# Editing an antibody against a GIY-YIG nuclease family protein, change by change

The target is a GIY-YIG nuclease family protein from Bradyrhizobium.

Target sequence: MPPYHQRDLQRQSEVPGPLVYLISTDNPEFVKIGFTTRLEGRLKSLQTASHVEPTVHLTIPGTVSLERELHRRFEAARYNREWFRLTEEIKTFIAAEGRG

Starting antibody, heavy and light variable domains: VH: DVQLQESGPSLVKPSQTLSLTCSVTGDSIRRRHWSWIRKFPGNRLEYMGYVLRSGITVYNPSLKSRISITRDTSKNQYYLDLNSVTTEDTATYYCANLRYFYWGQGTLVTVSA VL: DIVLTQSPATLSVTPGNSVSLSCRASQSVDKYLHWYQQKSHESPRLLIKAASERISGIPSRFSGSGSGTDFTLSINSVETEDFGMYFCQQYYSGPITFGGGTKLEIK

Predicted structure:
């Protein structure tokens, strides 16, 4: 008996939880790569700080380990702290992850 | 139905590279994130790492210098390479997707001289 | 890494009785904790997601509770098919980690 026959009943919708986001605010040339357990609250905070509606490019379920890896991978594009230039490399990553 | 099946050697000598294949049917591996998990004797589970849809990998820091996860989307397979193994790497290895909770059946790999 | 400590390591129970299994985290994981069952020679099976959300198809005798650092899996009226290993798993921070497991066995 195969222990791993994925059945429709075992296939659940995406689990709510922590995620990594890529979001732009007032300057579309830059993207924030950050971590949150509460996307709605984070969006309100970003809108308050920037006075514009944030653009959500991508969210990925994951822990701070994923955020750290993305920061490392895109280091050449880093502008400061958690903000990165929205380079072609990052745009390609966004497109590849958003295809699902 | 999505099915995952591990394959590879059941015996590996110390200092060699442990190499495993996960064959996926019922879904394209390009569409999901895919992981490796192992269970040691004594029932301790360790999350080893995963590959994103983009091909970016995220590894458990305890393994980072030794682990490599790769994939071949044309064969619908992804792979584990664990370098410089010791007897402490003896475990049952699972390929898995923990977002949708797919698990392979597991394959026991013994590291012994 | 977040350490998940499960207790007891072994829990002997007569079918029909109820049990509670404990999982304690070394730091808060909010509600981002899963419970799995693993029977001999099988892969883990998800029972409860996000601390308390029972997976479709899982009998109602299973329930999960807790948040932060202290979590409980409860099984009302244990049945013979319930014997096996139970693991908790956090997905909140750092690498994903698992608890050491509780073996549920017939008394």

Every structure, contact and ranking below was computed by a structure prediction model; no assay has measured binding. Residues are numbered sequentially along each chain.

## Heavy Y50R, heavy Y102F and light G94D

Three edits arrived together: Y to R at heavy position 50 (CDR-H2), Y to F at heavy position 102 (CDR-H3), and G to D at light position 94 (CDR-L3). In the starting antibody, heavy Y50 only grazed the target's L66, and heavy Y102 only grazed its Q6. Light G94 did more, with its backbone hydrogen-bonded to the target's T63 and S65.

The mutant underperformed the starting design by a wide margin in silico, so the starting design remained the current lead. The model found no reliable placement for the mutant, which leaves no new contacts to read. Two of the edits added charge, R near a greasy leucine and D beside T63 and S65. Either could plausibly have hurt, but the trial cannot separate them.

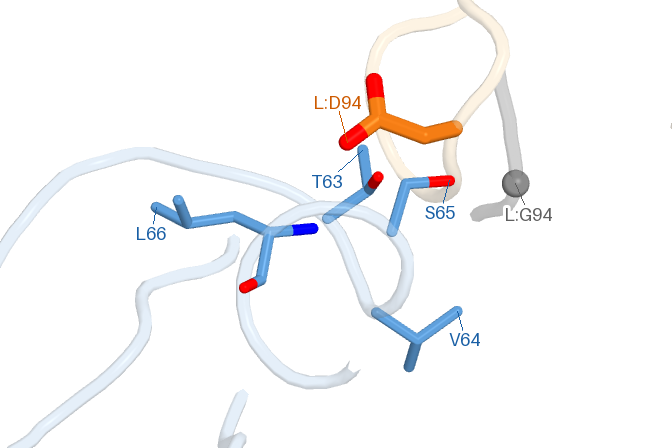
Light G94D, with the variant laid onto the earlier design's pose, near target residues T63, V64, S65 and L66; the old side chain is gray, the new one orange and the target's residues blue. Only one of the repeated predictions is pictured each time, with dashes for its possible hydrogen bonds; the text follows the consensus of the predictions, so the two can differ.

## Light Y32W and light Y92D

Here Y became W at light position 32 (CDR-L1) and D at light position 92 (CDR-L3). Light Y32 had rested against the target's G17, P18 and T37, while light Y92 leaned on T37.

In silico, this mutant also underperformed by a wide margin, and the current lead was unchanged. Again the model could not settle on a trustworthy arrangement. W is bulkier than Y, and D replaces an aromatic ring with a small charged group, so both are plausible causes. Which mattered more is unknown.

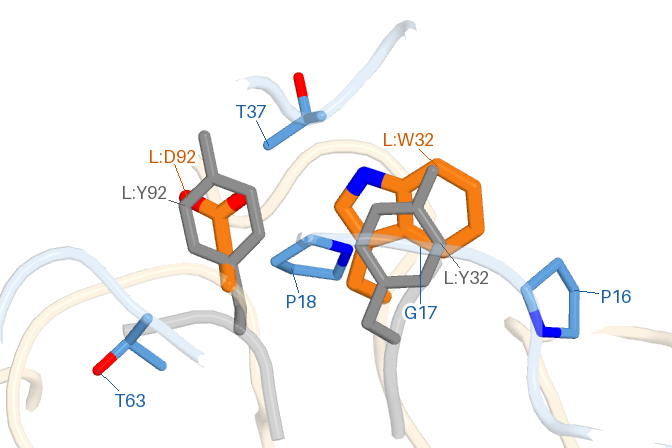
Light Y32W and light Y92D near target residues P16, G17, P18, T37 and T63.

## Light Y92L

A single edit took Y to L at light position 92, where the tyrosine lay against the target's T37.

This mutant outperformed its parent in silico and became the current lead. The antibody settled somewhat differently on the target, and light L92 now sat against P18. Elsewhere, the backbone of heavy V2 gained a hydrogen bond to the target's Q6 and heavy Y102 gained one to Q10, while heavy V58 lost its packing against L66. A likely reason for the gain is that a compact, nonpolar side chain suits the proline surface, though the shift in placement may have contributed.

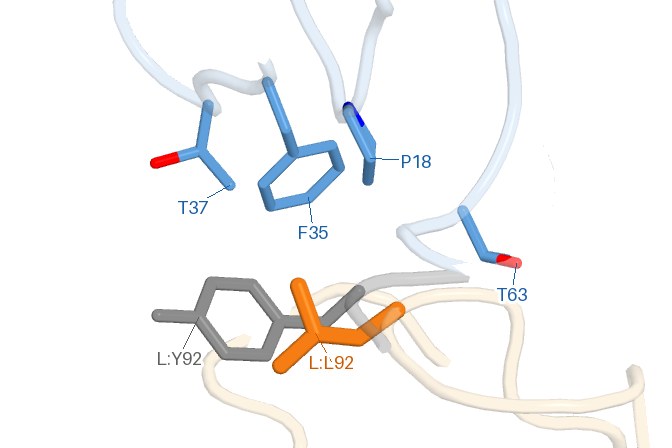
Light Y92L near target residues P18, F35, T37 and T63.

## Light L92P

The same light-chain position then went from L to P. In the current lead, light L92 was packed against the target's P18.

The result underperformed by a wide margin in silico, and L stayed. Light P92 merely skimmed the target's P18, F35, T63 and V64. Heavy V2 lost its backbone hydrogen bond to Q6, although heavy W103 formed a backbone bond to that same residue and light L46 packed against L9. Proline's ring restricts the backbone, so a disturbed CDR-L3 loop is a reasonable inference.

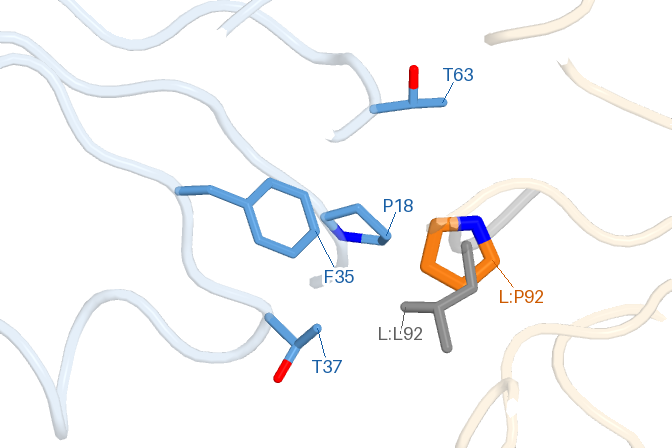
Light L92P near target residues P18, F35, T37 and T63.

## Heavy H33R and light Y32F

Two edits came as a pair: H to R at heavy position 33 (CDR-H1) and Y to F at light position 32 (CDR-L1). Heavy H33 had been hydrogen-bonded to the target's E97. Light Y32 covered G17, P18 and T37.

The pair outperformed the current lead in silico and replaced it. As the antibody shifted on the target, the side chain of heavy R33 bonded to the backbone of P61 and packed against that proline. Light F32 kept its three neighbors and added P16. Light A50 also met P16, the side chain of light Y91 bonded to P16's backbone, and heavy F101 reached V15. The earlier contacts of heavy V2 and heavy Y102 with Q6 and Q10 disappeared. The longer, hydrogen-bonding R and the less polar F both fit their new surroundings, but neither can be given the credit alone.

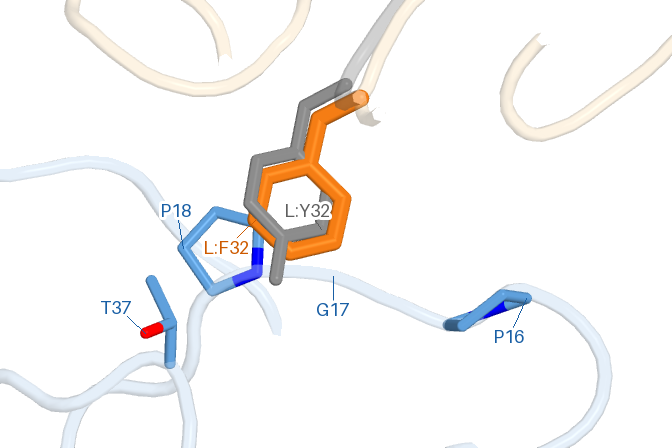
Light Y32F near target residues P16, G17, P18 and T37.

## Heavy R53K, heavy R99Q and heavy Y100K

This mutant combined R to K at heavy position 53 (CDR-H2) with R to Q at 99 and Y to K at 100 (both CDR-H3). Heavy R53 held the target's E97 through a backbone hydrogen bond, a side-chain bond to E97's own backbone, and packing. Heavy R99 lay against P61, and heavy Y100 had no lasting contact.

In silico the trio outperformed its parent, so all three edits were carried forward. Heavy K53 preserved every one of the E97 contacts, despite lying near the like-charged R11 of the target. Heavy Q99 still covered P61, and heavy K100 just reached Q10. Light F32 and light A50 let go of P16. These contacts do not explain the improvement, nor do they show which edit produced it.

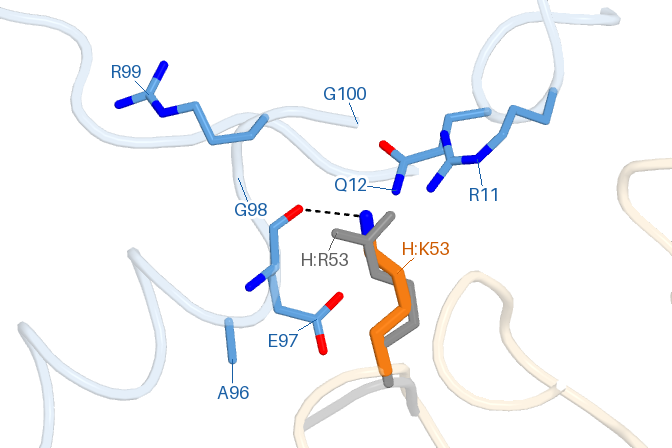
Heavy R53K near target residues R11, Q12, A96, E97, G98, R99 and G100.

## Heavy R33K, heavy Y50R and heavy T57S

The next three edits all fell in the heavy chain: R to K at position 33, Y to R at 50 and T to S at 57 (the last two in CDR-H2). Heavy R33 was bonded to the backbone of the target's P61 and packed against it. Heavy Y50 touched L66 lightly, as heavy T57 did E69.

The combination underperformed by a wide margin in silico, and the current lead held. Heavy K33 moved onto I60, while the side chain of heavy R50 took up a bond to P61's backbone. Heavy S57 made only light contact with E69 and R73. The antibody's placement changed, costing heavy V58 its packing on S65 and L66 and heavy Q99 its hold on P61. Losing that nonpolar packing may explain part of the drop, but blame cannot be divided among the edits.

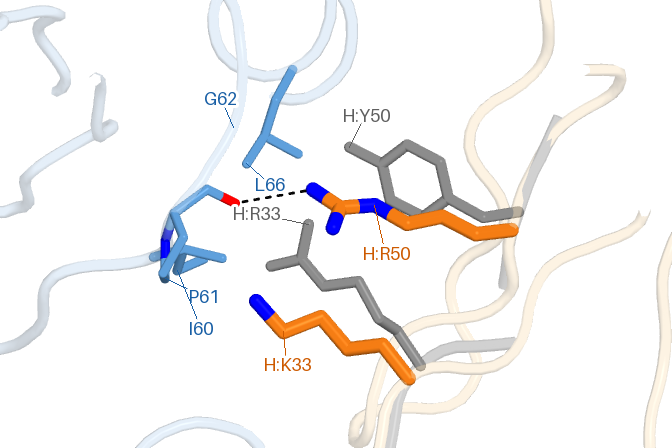
Heavy R33K and heavy Y50R near target residues I60, P61, G62 and L66.

## Light L92H

Light position 92 changed once more, from L to H. The leucine was still packed against the target's P18.

This mutant performed level with the current lead in silico, and the lead was kept. Light H92 touched P18, F35, T37 and T63 only lightly, but light F32 and light A50 both regained P16. That compensation may be why the looser fit at position 92 carried no visible cost.

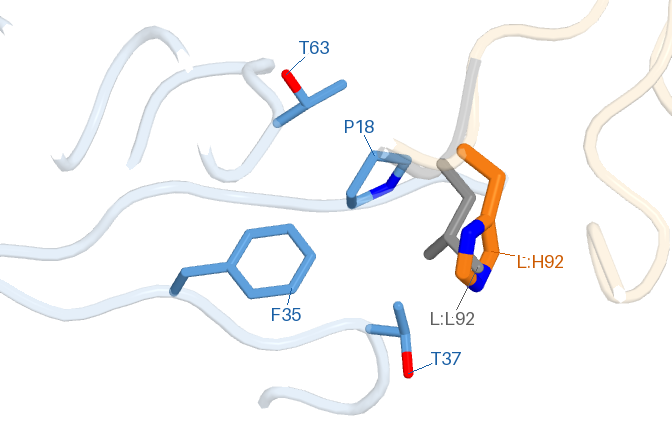
Light L92H near target residues P18, F35, T37 and T63.

## Heavy R33S, heavy K53N and heavy S54D

Three heavy-chain edits followed: R to S at position 33, K to N at 53 and S to D at 54 (CDR-H2). Heavy R33 and heavy K53 had their established contacts with the target's P61 and E97. Heavy S54 packed against F93 and E97, bonding to E97 through both its backbone and its side chain.

In silico, the mutant underperformed by a wide margin and was set aside. Heavy S33 reached nothing. Heavy N53 stayed engaged, bonding to E97 and to the backbone of A96, but heavy D54 lost its bonds and only skimmed R73, F93 and A96. The placement moved, with heavy R31 now against R99 and G100, heavy Q99 off P61 and light K49 off V15. Repulsion between D54 and the target's negative E97 is a plausible contributor, alongside the shortened side chain at position 33.

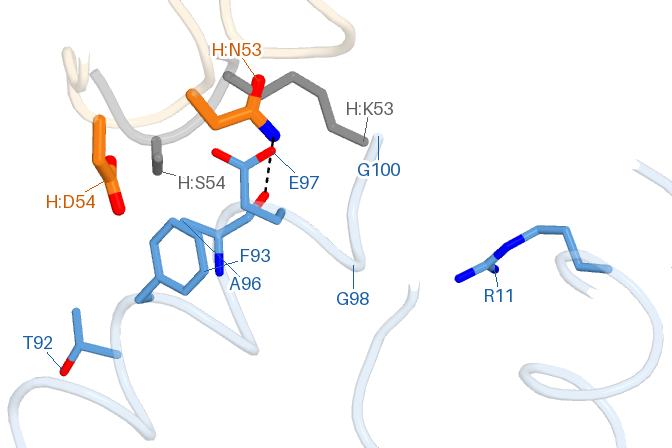
Heavy K53N and heavy S54D near target residues R11, T92, F93, A96, E97, G98 and G100.

## Heavy K100Q and light G94Y

Paired here were K to Q at heavy position 100 and G to Y at light position 94. Heavy K100 had only a faint contact with the target's Q10, whereas the backbone of light G94 was bonded to T63 and S65.

The pair plainly underperformed in silico, leaving the current lead in place. Light Y94 packed against T63 and S65 but no longer made the backbone bonds. Heavy V58 lost S65, L66 and E69, even as light F32, light A50 and light Y91 all packed against P16. The bulk of Y where G had been is the likelier cause, though heavy K100Q was never tested alone.

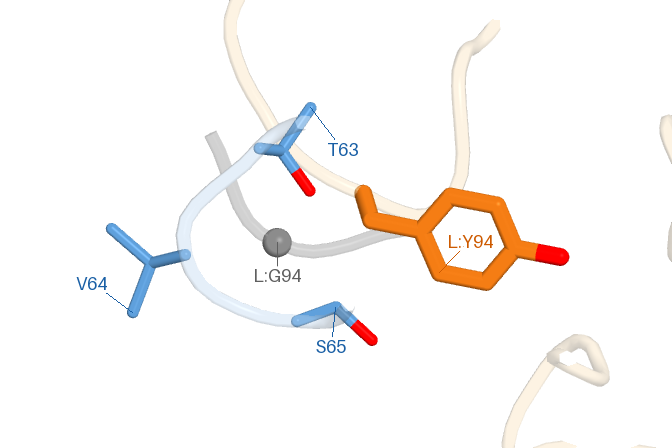
Light G94Y near target residues T63, V64 and S65.

## Heavy S54R

One edit changed S to R at heavy position 54, the serine that packed against the target's F93 and E97 and held E97 with two kinds of hydrogen bond.

The mutant underperformed by a wide margin in silico, and S54 stayed. Heavy R54 lay against A96 instead, and its bonds to E97 were gone. Heavy L52 gained F93 and light F32 gained P16, evidently too little to compensate. The long R probably cannot occupy the small serine's place, even though its charge is opposite to that of E97.

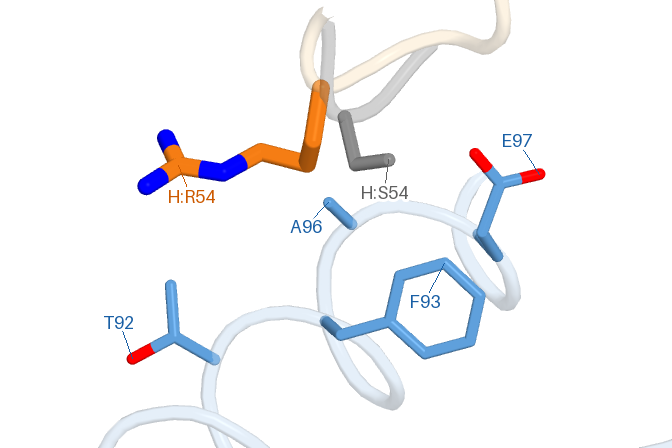
Heavy S54R near target residues T92, F93, A96 and E97.

## Heavy F101E

At heavy position 101 (CDR-H3), F became E. The phenylalanine had made only slight contact with the target's V15.

In silico the mutant neither outperformed nor underperformed the current lead, which therefore stood. Heavy E101 touched nothing on the target, and light K49 lost its packing on V15. With so little contact to lose at position 101, a flat result is unsurprising.

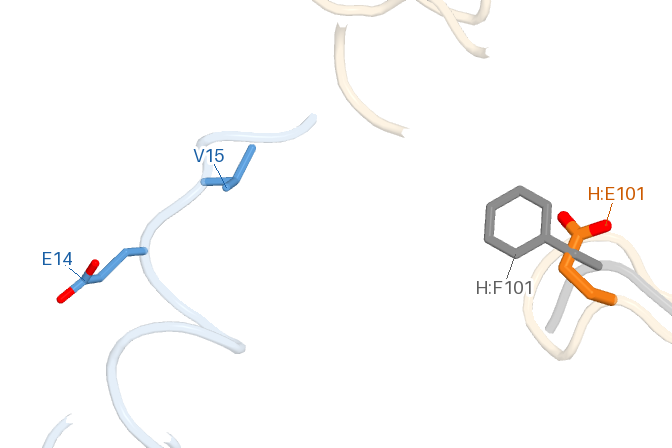
Heavy F101E near target residues E14 and V15.

## Heavy R32G and heavy F101L

This mutant joined R to G at heavy position 32 (CDR-H1) with F to L at heavy position 101. Heavy R32 had no lasting contact with the target, and heavy F101 had just its light touch on V15.

The pair underperformed in silico by a plain margin, so neither edit was kept. Neither new residue met the target. Light K49 again lost V15, and heavy Q99 also lost P61. Because E at position 101 had been neutral, the flexible glycine at 32 is a fair suspect, but no trial tested it alone.

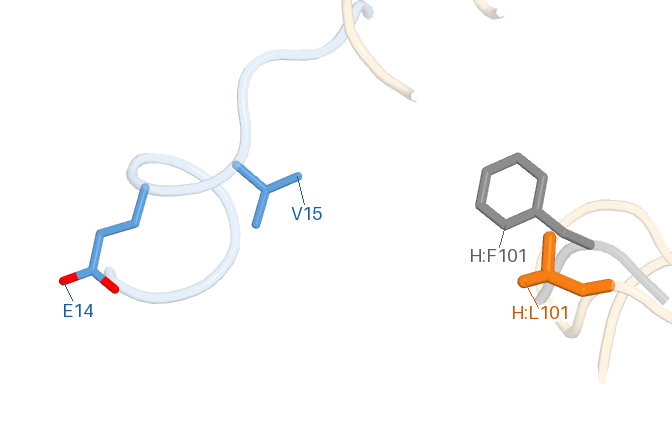
Heavy F101L near target residues E14 and V15.

## Light S93N

Light position 93 (CDR-L3) went from S to N. The serine brushed the target's T63 and V64.

The mutant matched the current lead in silico, and S was retained. Light N93 brushed the same two residues, while light K49 lost V15. One small polar side chain had replaced another with similarly light contact, which probably accounts for the level result.

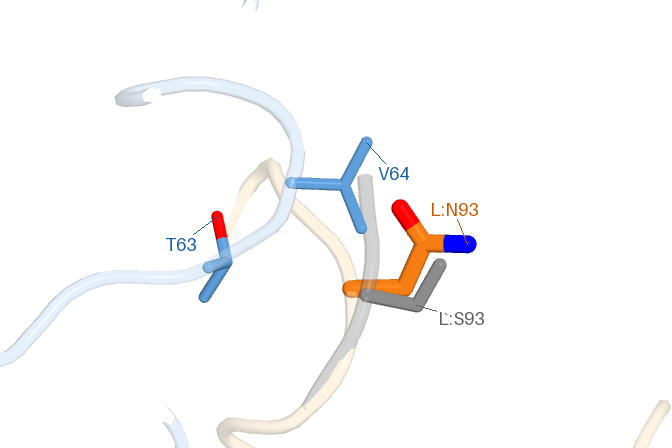
Light S93N near target residues T63 and V64.

## Heavy S54K

Heavy position 54 changed again, this time from S to K, with the serine's packing on the target's F93 and E97 and its bonds to E97 at stake.

In silico, this mutant underperformed by a wide margin, and the current lead was unchanged. Heavy K54 rested on A96 and made no bond to E97. Heavy L52 gained F93, while heavy K100 and heavy F101 both reached S13. As with R, the likely problem is a long side chain where a small one had fitted.

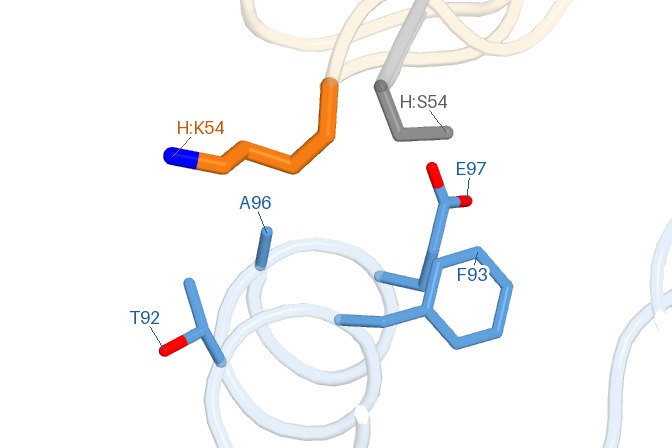
Heavy S54K near target residues T92, F93, A96 and E97.

## The final design

The overall best was the lead carrying heavy H33R, R53K, R99Q and Y100K with light Y32F and Y92L. It outperformed the starting antibody by a wide margin in silico, and its predicted interface was confident.

Final antibody, heavy and light variable domains: VH: DVQLQESGPSLVKPSQTLSLTCSVTGDSIRRRRWSWIRKFPGNRLEYMGYVLKSGITVYNPSLKSRISITRDTSKNQYYLDLNSVTTEDTATYYCANLQKFYWGQGTLVTVSA VL: DIVLTQSPATLSVTPGNSVSLSCRASQSVDKFLHWYQQKSHESPRLLIKAASERISGIPSRFSGSGSGTDFTLSINSVETEDFGMYFCQQYLSGPITFGGGTKLEIK

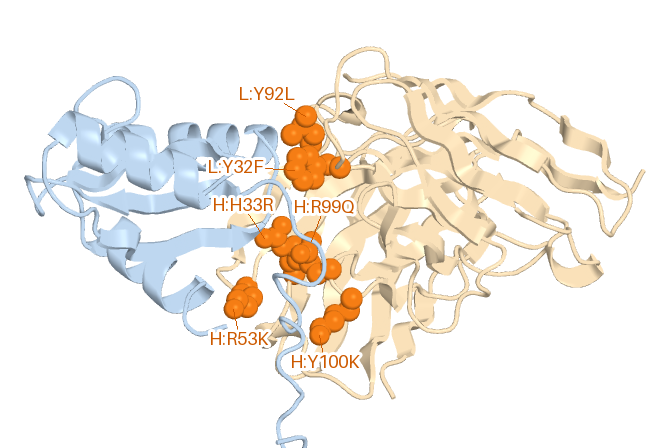
The whole final complex, with the target pale blue, the antibody pale orange and the side chains that differ from the start shown as orange spheres.

## What this target wants from a binder

The predictions favored a small S at heavy position 54, where it bonds to the target's E97 and packs beside F93. R and K each failed there alone, and D failed in company, so long or negatively charged side chains are best avoided. Next to it, heavy position 53 worked as R or K, both of which held E97.

At heavy position 33, R reached P61 in the best design; K and S appeared only in losing combinations. Heavy I56 and V58 supplied nonpolar packing around L66, E69, R73 and F93, and V58 lost contacts in several weaker mutants. R at heavy position 50 is doubtful, having failed twice, though always with other edits.

On the light chain, an aromatic residue at position 32 suited the stretch from G17 to P18 and T37. F was in the best design, while W failed alongside another edit. Position 92 favored L, tolerated H and rejected P; D there failed only in a pair. G at position 94 looks worth keeping, since its backbone bonds to T63 and S65, and both D and Y lost in combinations. Light Y91 and light K49 added contacts around E14, V15, P16 and P18.

Heavy position 101 and light position 93 touched the target lightly, and single edits there changed little. They are gentler places to vary than the tightly fitted serine at heavy position 54.